The target is cytochrome-b5 reductase from Streptophytina, possibly a single domain of it.

Target sequence: MRLSLMQGRFKYQPGQVRAFGMIAGGSGITPMFQVTRAILENPNDNTKVHLIYANVTYDDILLLEELDNMAKNYPDRFKIYYVLNQPPEVWDGGVGFVSKEMIQAHCPAPAADIQVLRCGPPPMNKAMSANLDDLGYTKEMQFQF

Starting minibinder: MPESYEGLSLEEILELAKEAAKAGDNKLRARFLKALFKELNRAIKAGELSEEEAQYYVEQYKEIYHGALFNQ

A model of the two together, with the target as the first chain:
């Protein structure tokens, strides 16, 4: 029997893909967190999750402690790359907007068994759609919440 | 968190923050904004909000926060 998680129009089933790329901005972390937690809390789900999470400032990062704990506890299945437009003076994450170079470095490469999920402010969603298209992700590889 | 308002919903905390902002009570506004952000994190973690609902409260939070900075 398959377990499923419904988040708006997105329905997750274990084994659906080998890996997710996730590109979230601000409150767009909401559906990403639910899917990621469902994957990680199921010991029989081997799906990998590669999250890029963009915010303006460090203090805007929703669920920071929860996300960092999940990455620490499940390093083989969950990795996070934080991107801030206005980072603090000491910052080892991404700076500015999510670039094609960041996607290439931190999301699974285009393939038939992966999917990249997008959820953020409308301008960000539009820019990420264009970046993913340019990088060779087909329409079937992409989903927008 | 010292600014937790037990028993209040997100909408109730938001209305208190709006009232404090209208009154020009910057200390109380900041306390309600902190409480709003904490409750927002809890509700998202608990799966109680859709993306659309979380977006609404984040936008309201930012408007009250930036409005105060802009009006200072």
């Amino acid at each position: 029997m398959r377990l499923s998680l419904m988040q708006g129009r997105f329905k997750y089933q274990p084994g659906q893909v080998r890996a997710f790329g996730m590109i979230a901005g601000g409150s767009g972390i909401t559906p990403m967190f639910q899917v990621t937690r469902a994957i990680l809390e199921n010991p029989n789900d081997n799906t990998k999750v590669h999250l890029i999470y963009a915010n303006v400032t460090y203090d805007d990062i929703l669920l920071l402690e929860e996300l960092d704990n999940m990455a620490k506890n499940y390093p083989d299945r969950f990795k996070i790359y934080y991107v801030l437009n206005q980072p603090p003076e000491v910052w080892d994450g991404g700076v500015g907007f999510v670039s094609k170079e960041m996607i290439q470095a931190h999301c699974p490469a285009p393939a038939a068994d992966i999917q990249v999920l997008r959820c953020g402010p409308p301008p960000m969603n539009k820019a990420m759609s264009a970046n993913l298209d340019d990088l060779g992700y087909t329409k079937e590889m992409q989903f927008q919440f | 968190m010292p600014e937790s308002y037990e028993g209040l919903s997100l909408e109730e905390i938001l209305e208190l923050a709006k009232e404090a902002a209208k009154a020009g009570d910057n200390k109380l506004r900041a306390r309600f904004l902190k409480a709003l952000f904490k409750e927002l994190n809890r509700a998202i973690k608990a799966g109680e909000l859709s993306e659309e609902e979380a977006q609404y409260y984040v936008e309201q939070y930012k408007e009250i926060y930036h409005g105060a900075l802009f009006n200072q």

All structures and binding outcomes here were computed from models of the complex, and none was measured.

The first trial put histidine in place of the binder's Leu49, a loop residue with no consistent target contact. The substitution was predicted to be binding-neutral, and the starting design stayed. The binder shifted, but histidine found no lasting partner either.

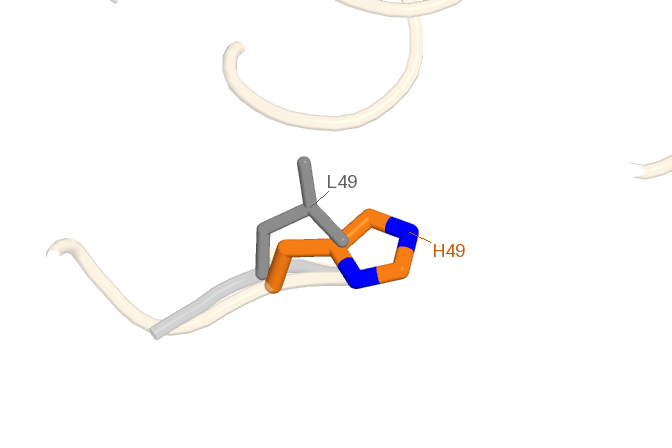
Histidine in place of Leu49, with the old binder overlaid on the new pose and no target residue near enough to draw (close-ups show old side chains gray, new ones orange and target residues blue). Dashes in these pictures mark polar contacts in a single prediction; the text follows the consensus of the predictions, so the two can differ.

Next came phenylalanine in place of Glu51, which sat in binder helix 3 without a regular contact. Predicted engagement was enhanced, making this the current lead. The ring rested against the target's Cys119, the pose shifted, and binder Val58 reached target Leu62. A nonpolar ring probably suited this surface better than a carboxylate.

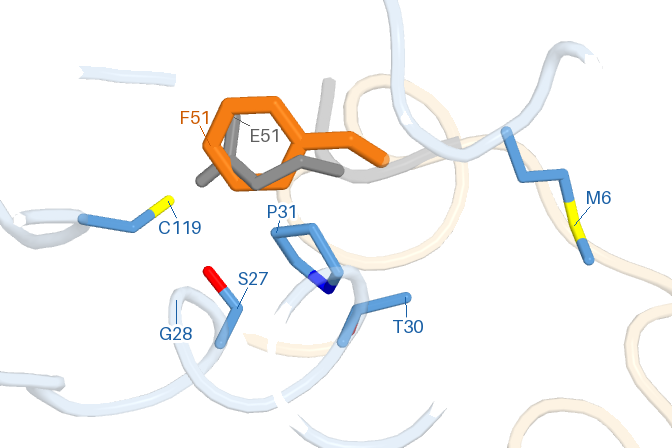
Phenylalanine in place of Glu51, with target Met6, Pro31 and Cys119.

Lysine was then tried in place of Phe37, in helix 2, which lay against target Asp60 and Leu62. Modelled binding was stronger, and the lysine was kept. It hydrogen-bonded to the backbone of target Asp59 and Ile61, while binder Tyr65 gained contact with Asp59. An amine can donate to backbone carbonyls as phenylalanine cannot, which may explain the gain on this acidic loop.

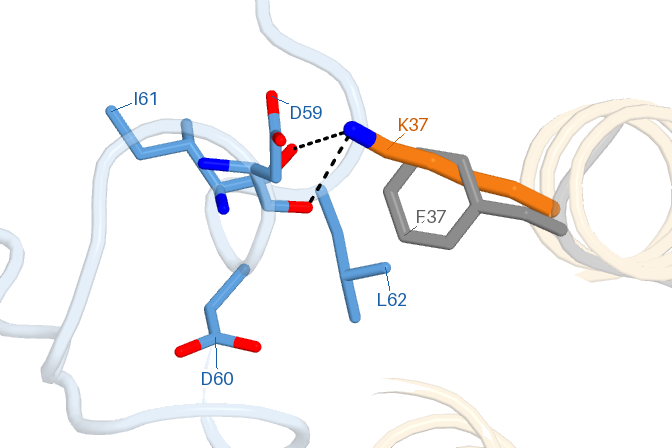
Lysine in place of Phe37, with target Asp59, Asp60, Ile61 and Leu62.

The following trial combined valine in place of Ala54 with arginine in place of Tyr65, both in helix 3. Ala54 had grazed target Ser27 and Thr30, and Tyr65 had touched and hydrogen-bonded to Asp59. The bottom line was improved predicted binding, and both were carried forward. Val54 still only grazed its neighbors. Arg65 kept contact with Asp59, hydrogen-bonded to Thr57 and formed a salt bridge with Asp60, which lost its hydrogen bond to binder His66. Charge pairing may have helped, but neither substitution was tested alone here.

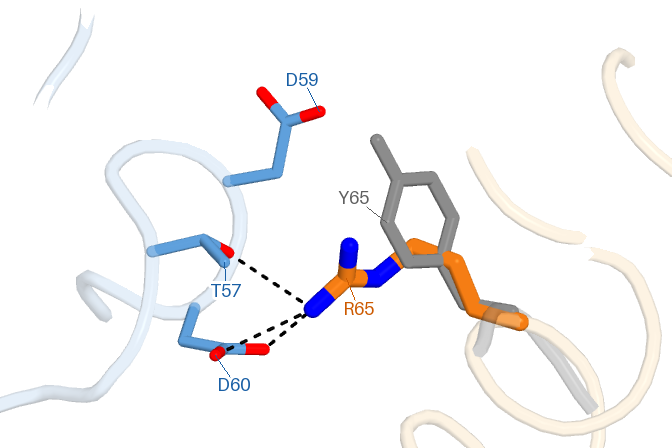
Arginine in place of Tyr65, with target Thr57, Asp59 and Asp60.

Asparagine went in place of Lys45, in helix 2, which touched target Phe33 and Glu66 and made a backbone hydrogen bond with Arg37. This was computed to be binding-neutral and was not kept. Asn45 lost Glu66 but added a second hydrogen bond to Arg37, perhaps an even trade.

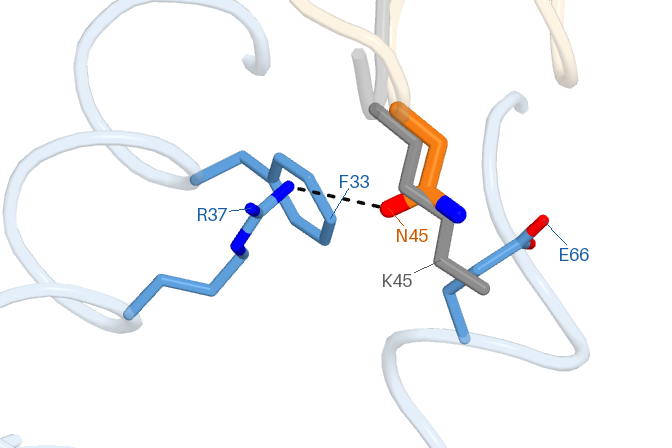
Asparagine in place of Lys45, with target Phe33, Arg37 and Glu66.

Another trial put arginine in place of Val54, which brushed target Ser27 and Thr30. Predicted engagement was severely impaired. The binder could not be placed reliably, leaving no contacts to interpret, though so long a side chain may simply not have fitted.

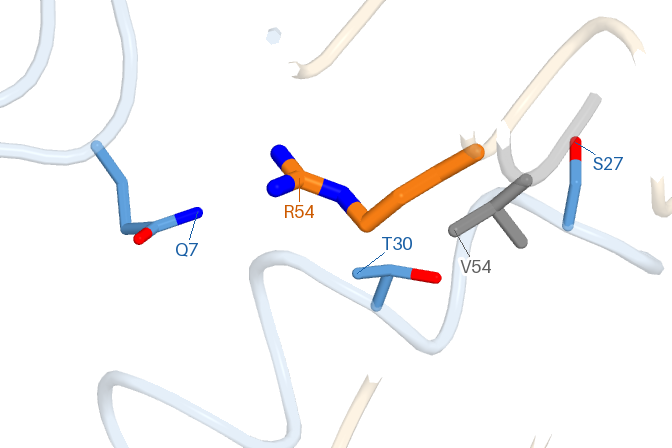
Arginine in place of Val54, with target Gln7, Ser27 and Thr30.

Glutamine was tried in place of Ile44, a helix 2 residue that leaned on target Leu63 and hydrogen-bonded through its backbone to Gln34. Modelled binding was weaker than for the current lead. Gln44 still touched Leu63 and exchanged the Gln34 bond for one to Thr30. A polar amide was probably a poorer partner for leucine.

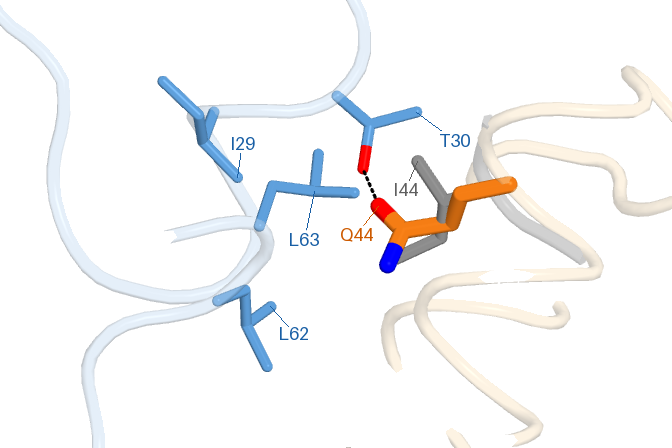
Glutamine in place of Ile44, with target Thr30, Leu62 and Leu63.

Then came phenylalanine in place of Leu40, in helix 2, which only just reached target Leu62. The prediction was much poorer binding. The ring did settle against Leu62, but binder Val58 lost its contact there, suggesting that the extra bulk disrupted neighboring packing.

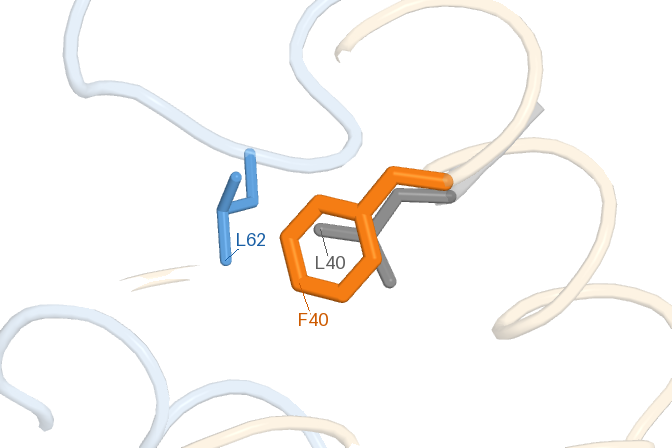
Phenylalanine in place of Leu40, with target Leu62.

Histidine was put in place of Val54, the light contact with target Ser27 and Thr30. It was a large loss for predicted binding, even though His54 pressed against Thr30 and binder Lys45 gained a salt bridge with Glu66. The contacts did not explain the loss, but alongside the arginine result it suggested limited room.

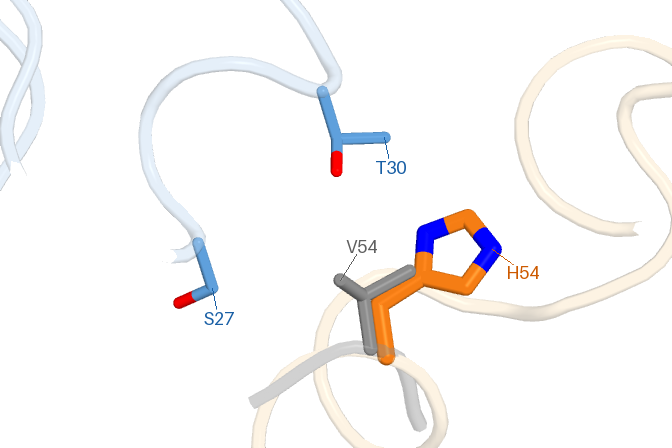
Histidine in place of Val54, with target Ser27 and Thr30.

The next trial used valine in place of Leu40, at the fringe of target Leu62. Predicted engagement was preserved, and the current lead stayed. Val40 made no persistent contact, binder Phe51 lost target Pro31, and binder Lys45 paired with Glu66. The light touch at position 40 seemed dispensable.

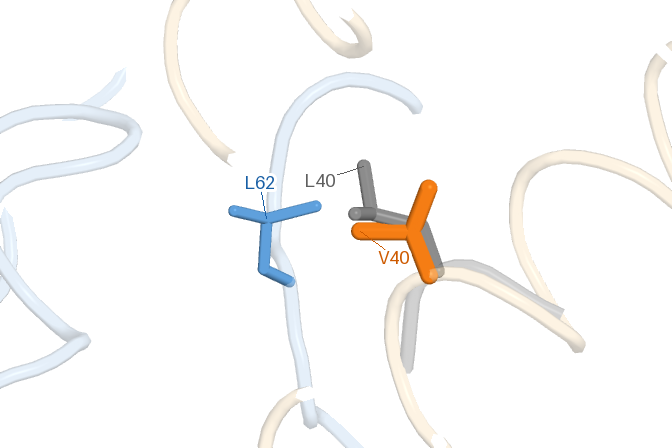
Valine in place of Leu40, with target Leu62.

Isoleucine went in place of Lys62, in binder helix 3, which skimmed target Asp60. Modelled binding was about the same, so it was not adopted. Isoleucine skimmed Asp60 too, while binder Phe51 reached Met6 and His66 bonded to Asp60. The lysine's charge apparently contributed little.

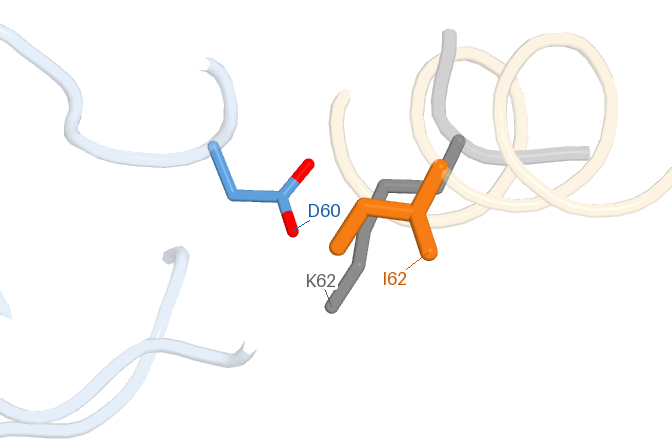
Isoleucine in place of Lys62, with target Asp60.

Arginine in place of Ile44 was paired with leucine in place of Arg65. Ile44 had contacted target Leu63 and Gln34, and Arg65 had engaged Thr57, Asp59 and Asp60. The upshot was far poorer predicted binding, with no trustworthy pose. Putting charge beside Leu63 or a purely nonpolar group beside the aspartates could each have been responsible.

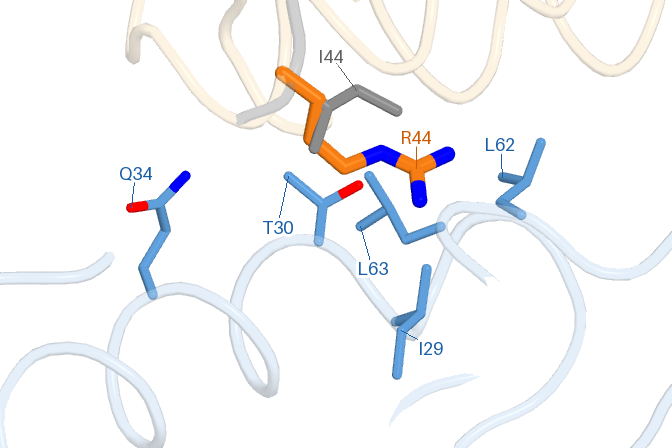
Arginine in place of Ile44, overlaid on the earlier pose, with target Thr30, Gln34, Leu62 and Leu63.

Phenylalanine in place of Lys37 came together with glutamate in place of Lys45. Lys37 had bonded to the backbone of target Asp59 and Ile61, and Lys45 had contacted Phe33, Arg37 and Glu66. The pair was a large loss for computed binding. In a different pose, Phe37 lay against Ile29, Leu62 and Leu63 without those bonds, and Glu45 sat near the like-charged Glu66. Both the missing bonds and the repulsion plausibly hurt.

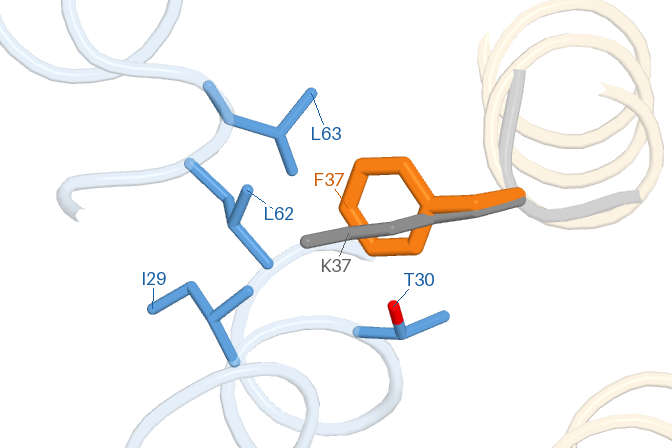
Phenylalanine in place of Lys37, with the old binder overlaid on the new pose and target Ile29, Thr30, Leu62 and Leu63.

In helix 3, alanine in place of Val58 was combined with histidine in place of Arg65. Val58 had rested on target Ser27 and Leu62, and Arg65 on Asp59, with bonds to Thr57 and Asp60. Predicted engagement was enhanced, and this became the current lead. Ala58 merely grazed its partners, His65 kept only Asp59, and binder Lys37 lost its bond to Ile61. However, binder His66 gained Thr57 and a hydrogen bond to Asp60, and Phe51 gained Met6. Smaller side chains may have let the helix seat better, though the credit could not be divided.

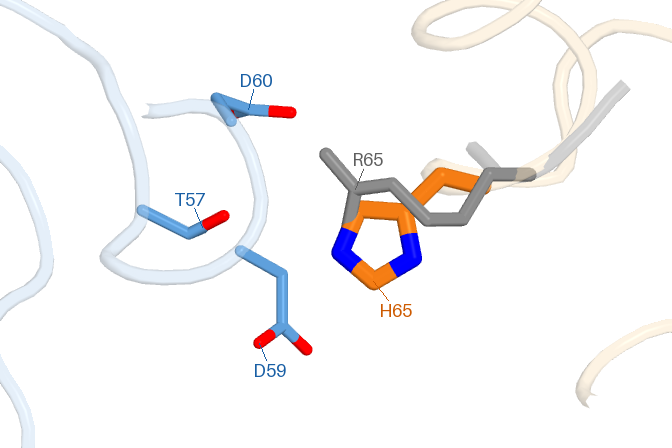
Histidine in place of Arg65, with target Thr57, Asp59 and Asp60.

Alanine in place of Val54 was tried with phenylalanine in place of Tyr61, also in helix 3. Val54 now sat against target Ser27, and Tyr61 hydrogen-bonded to the backbone of Asp59. Modelled binding was weaker than for the current lead. Both new residues made only glancing contacts, and binder Phe51 lost Met6. Either the reduced packing or the missing hydroxyl could have mattered.

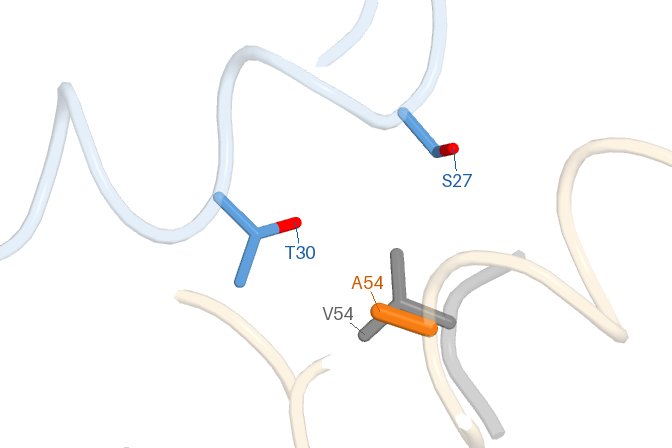
Alanine in place of Val54, with target Ser27 and Thr30.

Alanine in place of Val54, the contact with target Ser27, was also tested alone. The bottom line was poorer predicted binding. Ala54 touched Thr30 instead, and binder Phe51, His65 and His66 lost Met6, Asp59 and Thr57, respectively. Valine therefore seemed the right size to position helix 3. This substitution could also account for the preceding loss, leaving the value of Tyr61's hydroxyl unsettled.

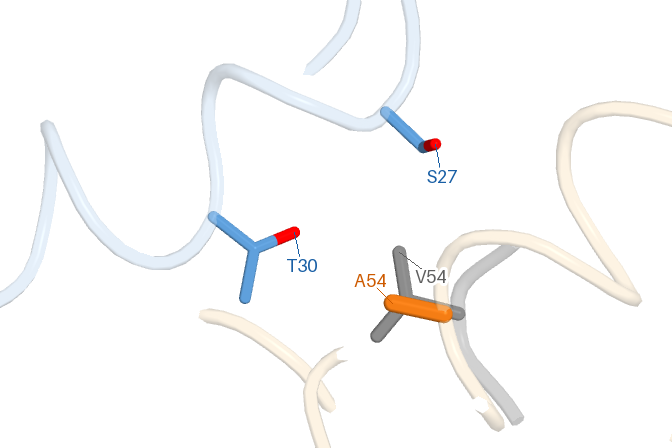
Alanine alone in place of Val54, with target Ser27 and Thr30.

Glycine in place of Asn41, in helix 2, was paired with threonine in place of Phe51. Asn41 had touched target Leu63 and bonded to its backbone, while Phe51 had covered Met6, Pro31 and Cys119. Together they were a large loss for predicted binding. Gly41 hardly reached Leu63, and Thr51 only brushed Ser27, Thr30 and Pro31. Two anchors were probably lost at once, and glycine may also have loosened the helix.

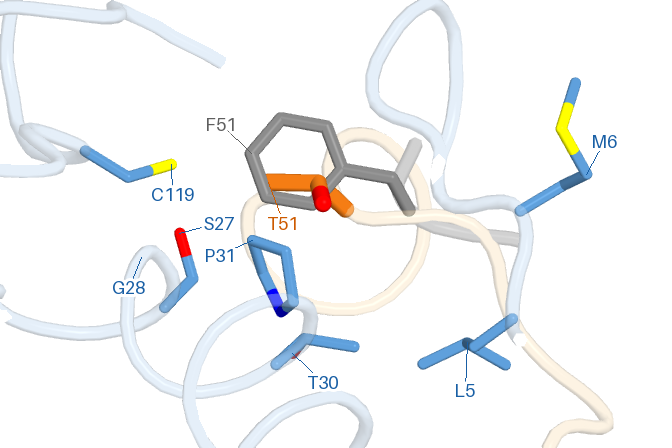
Threonine in place of Phe51, with target Met6, Pro31 and Cys119.

The best design overall carried Lys37, Phe51, Val54, Ala58 and His65. It had a confidently modelled interface and was predicted to bind far better than the starting design.

Final minibinder: MPESYEGLSLEEILELAKEAAKAGDNKLRARFLKALKKELNRAIKAGELSFEEVQYYAEQYKEIHHGALFNQ

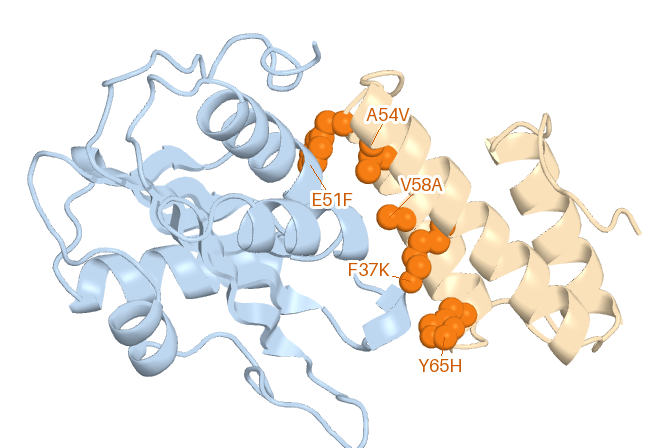
The final complex, with the target pale blue, the binder pale orange and side chains that differ from the start as orange spheres.

For this target, the predictions favored an aromatic ring at binder position 51 against target Met6, Pro31 and Cys119, and a modest, branched valine at 54 against Ser27. They favored lysine at 37 to bond to the target's Asp59 backbone, and nonpolar isoleucine at 44 against Leu63. Binder Asn41, Tyr61, His65 and His66 supplied further polar side chains along the target's loop from Val56 to Leu63, although their individual contributions were not isolated. Alanine at 58 was favored in combination with His65.

The predictions tolerated asparagine at binder position 45, isoleucine at 62 and valine at 40. They argued against phenylalanine at 40, glutamine at 44, and either enlarging or shrinking Val54. Glutamate at 45, near target Glu66, was also suspect, though it was tested only in a pair.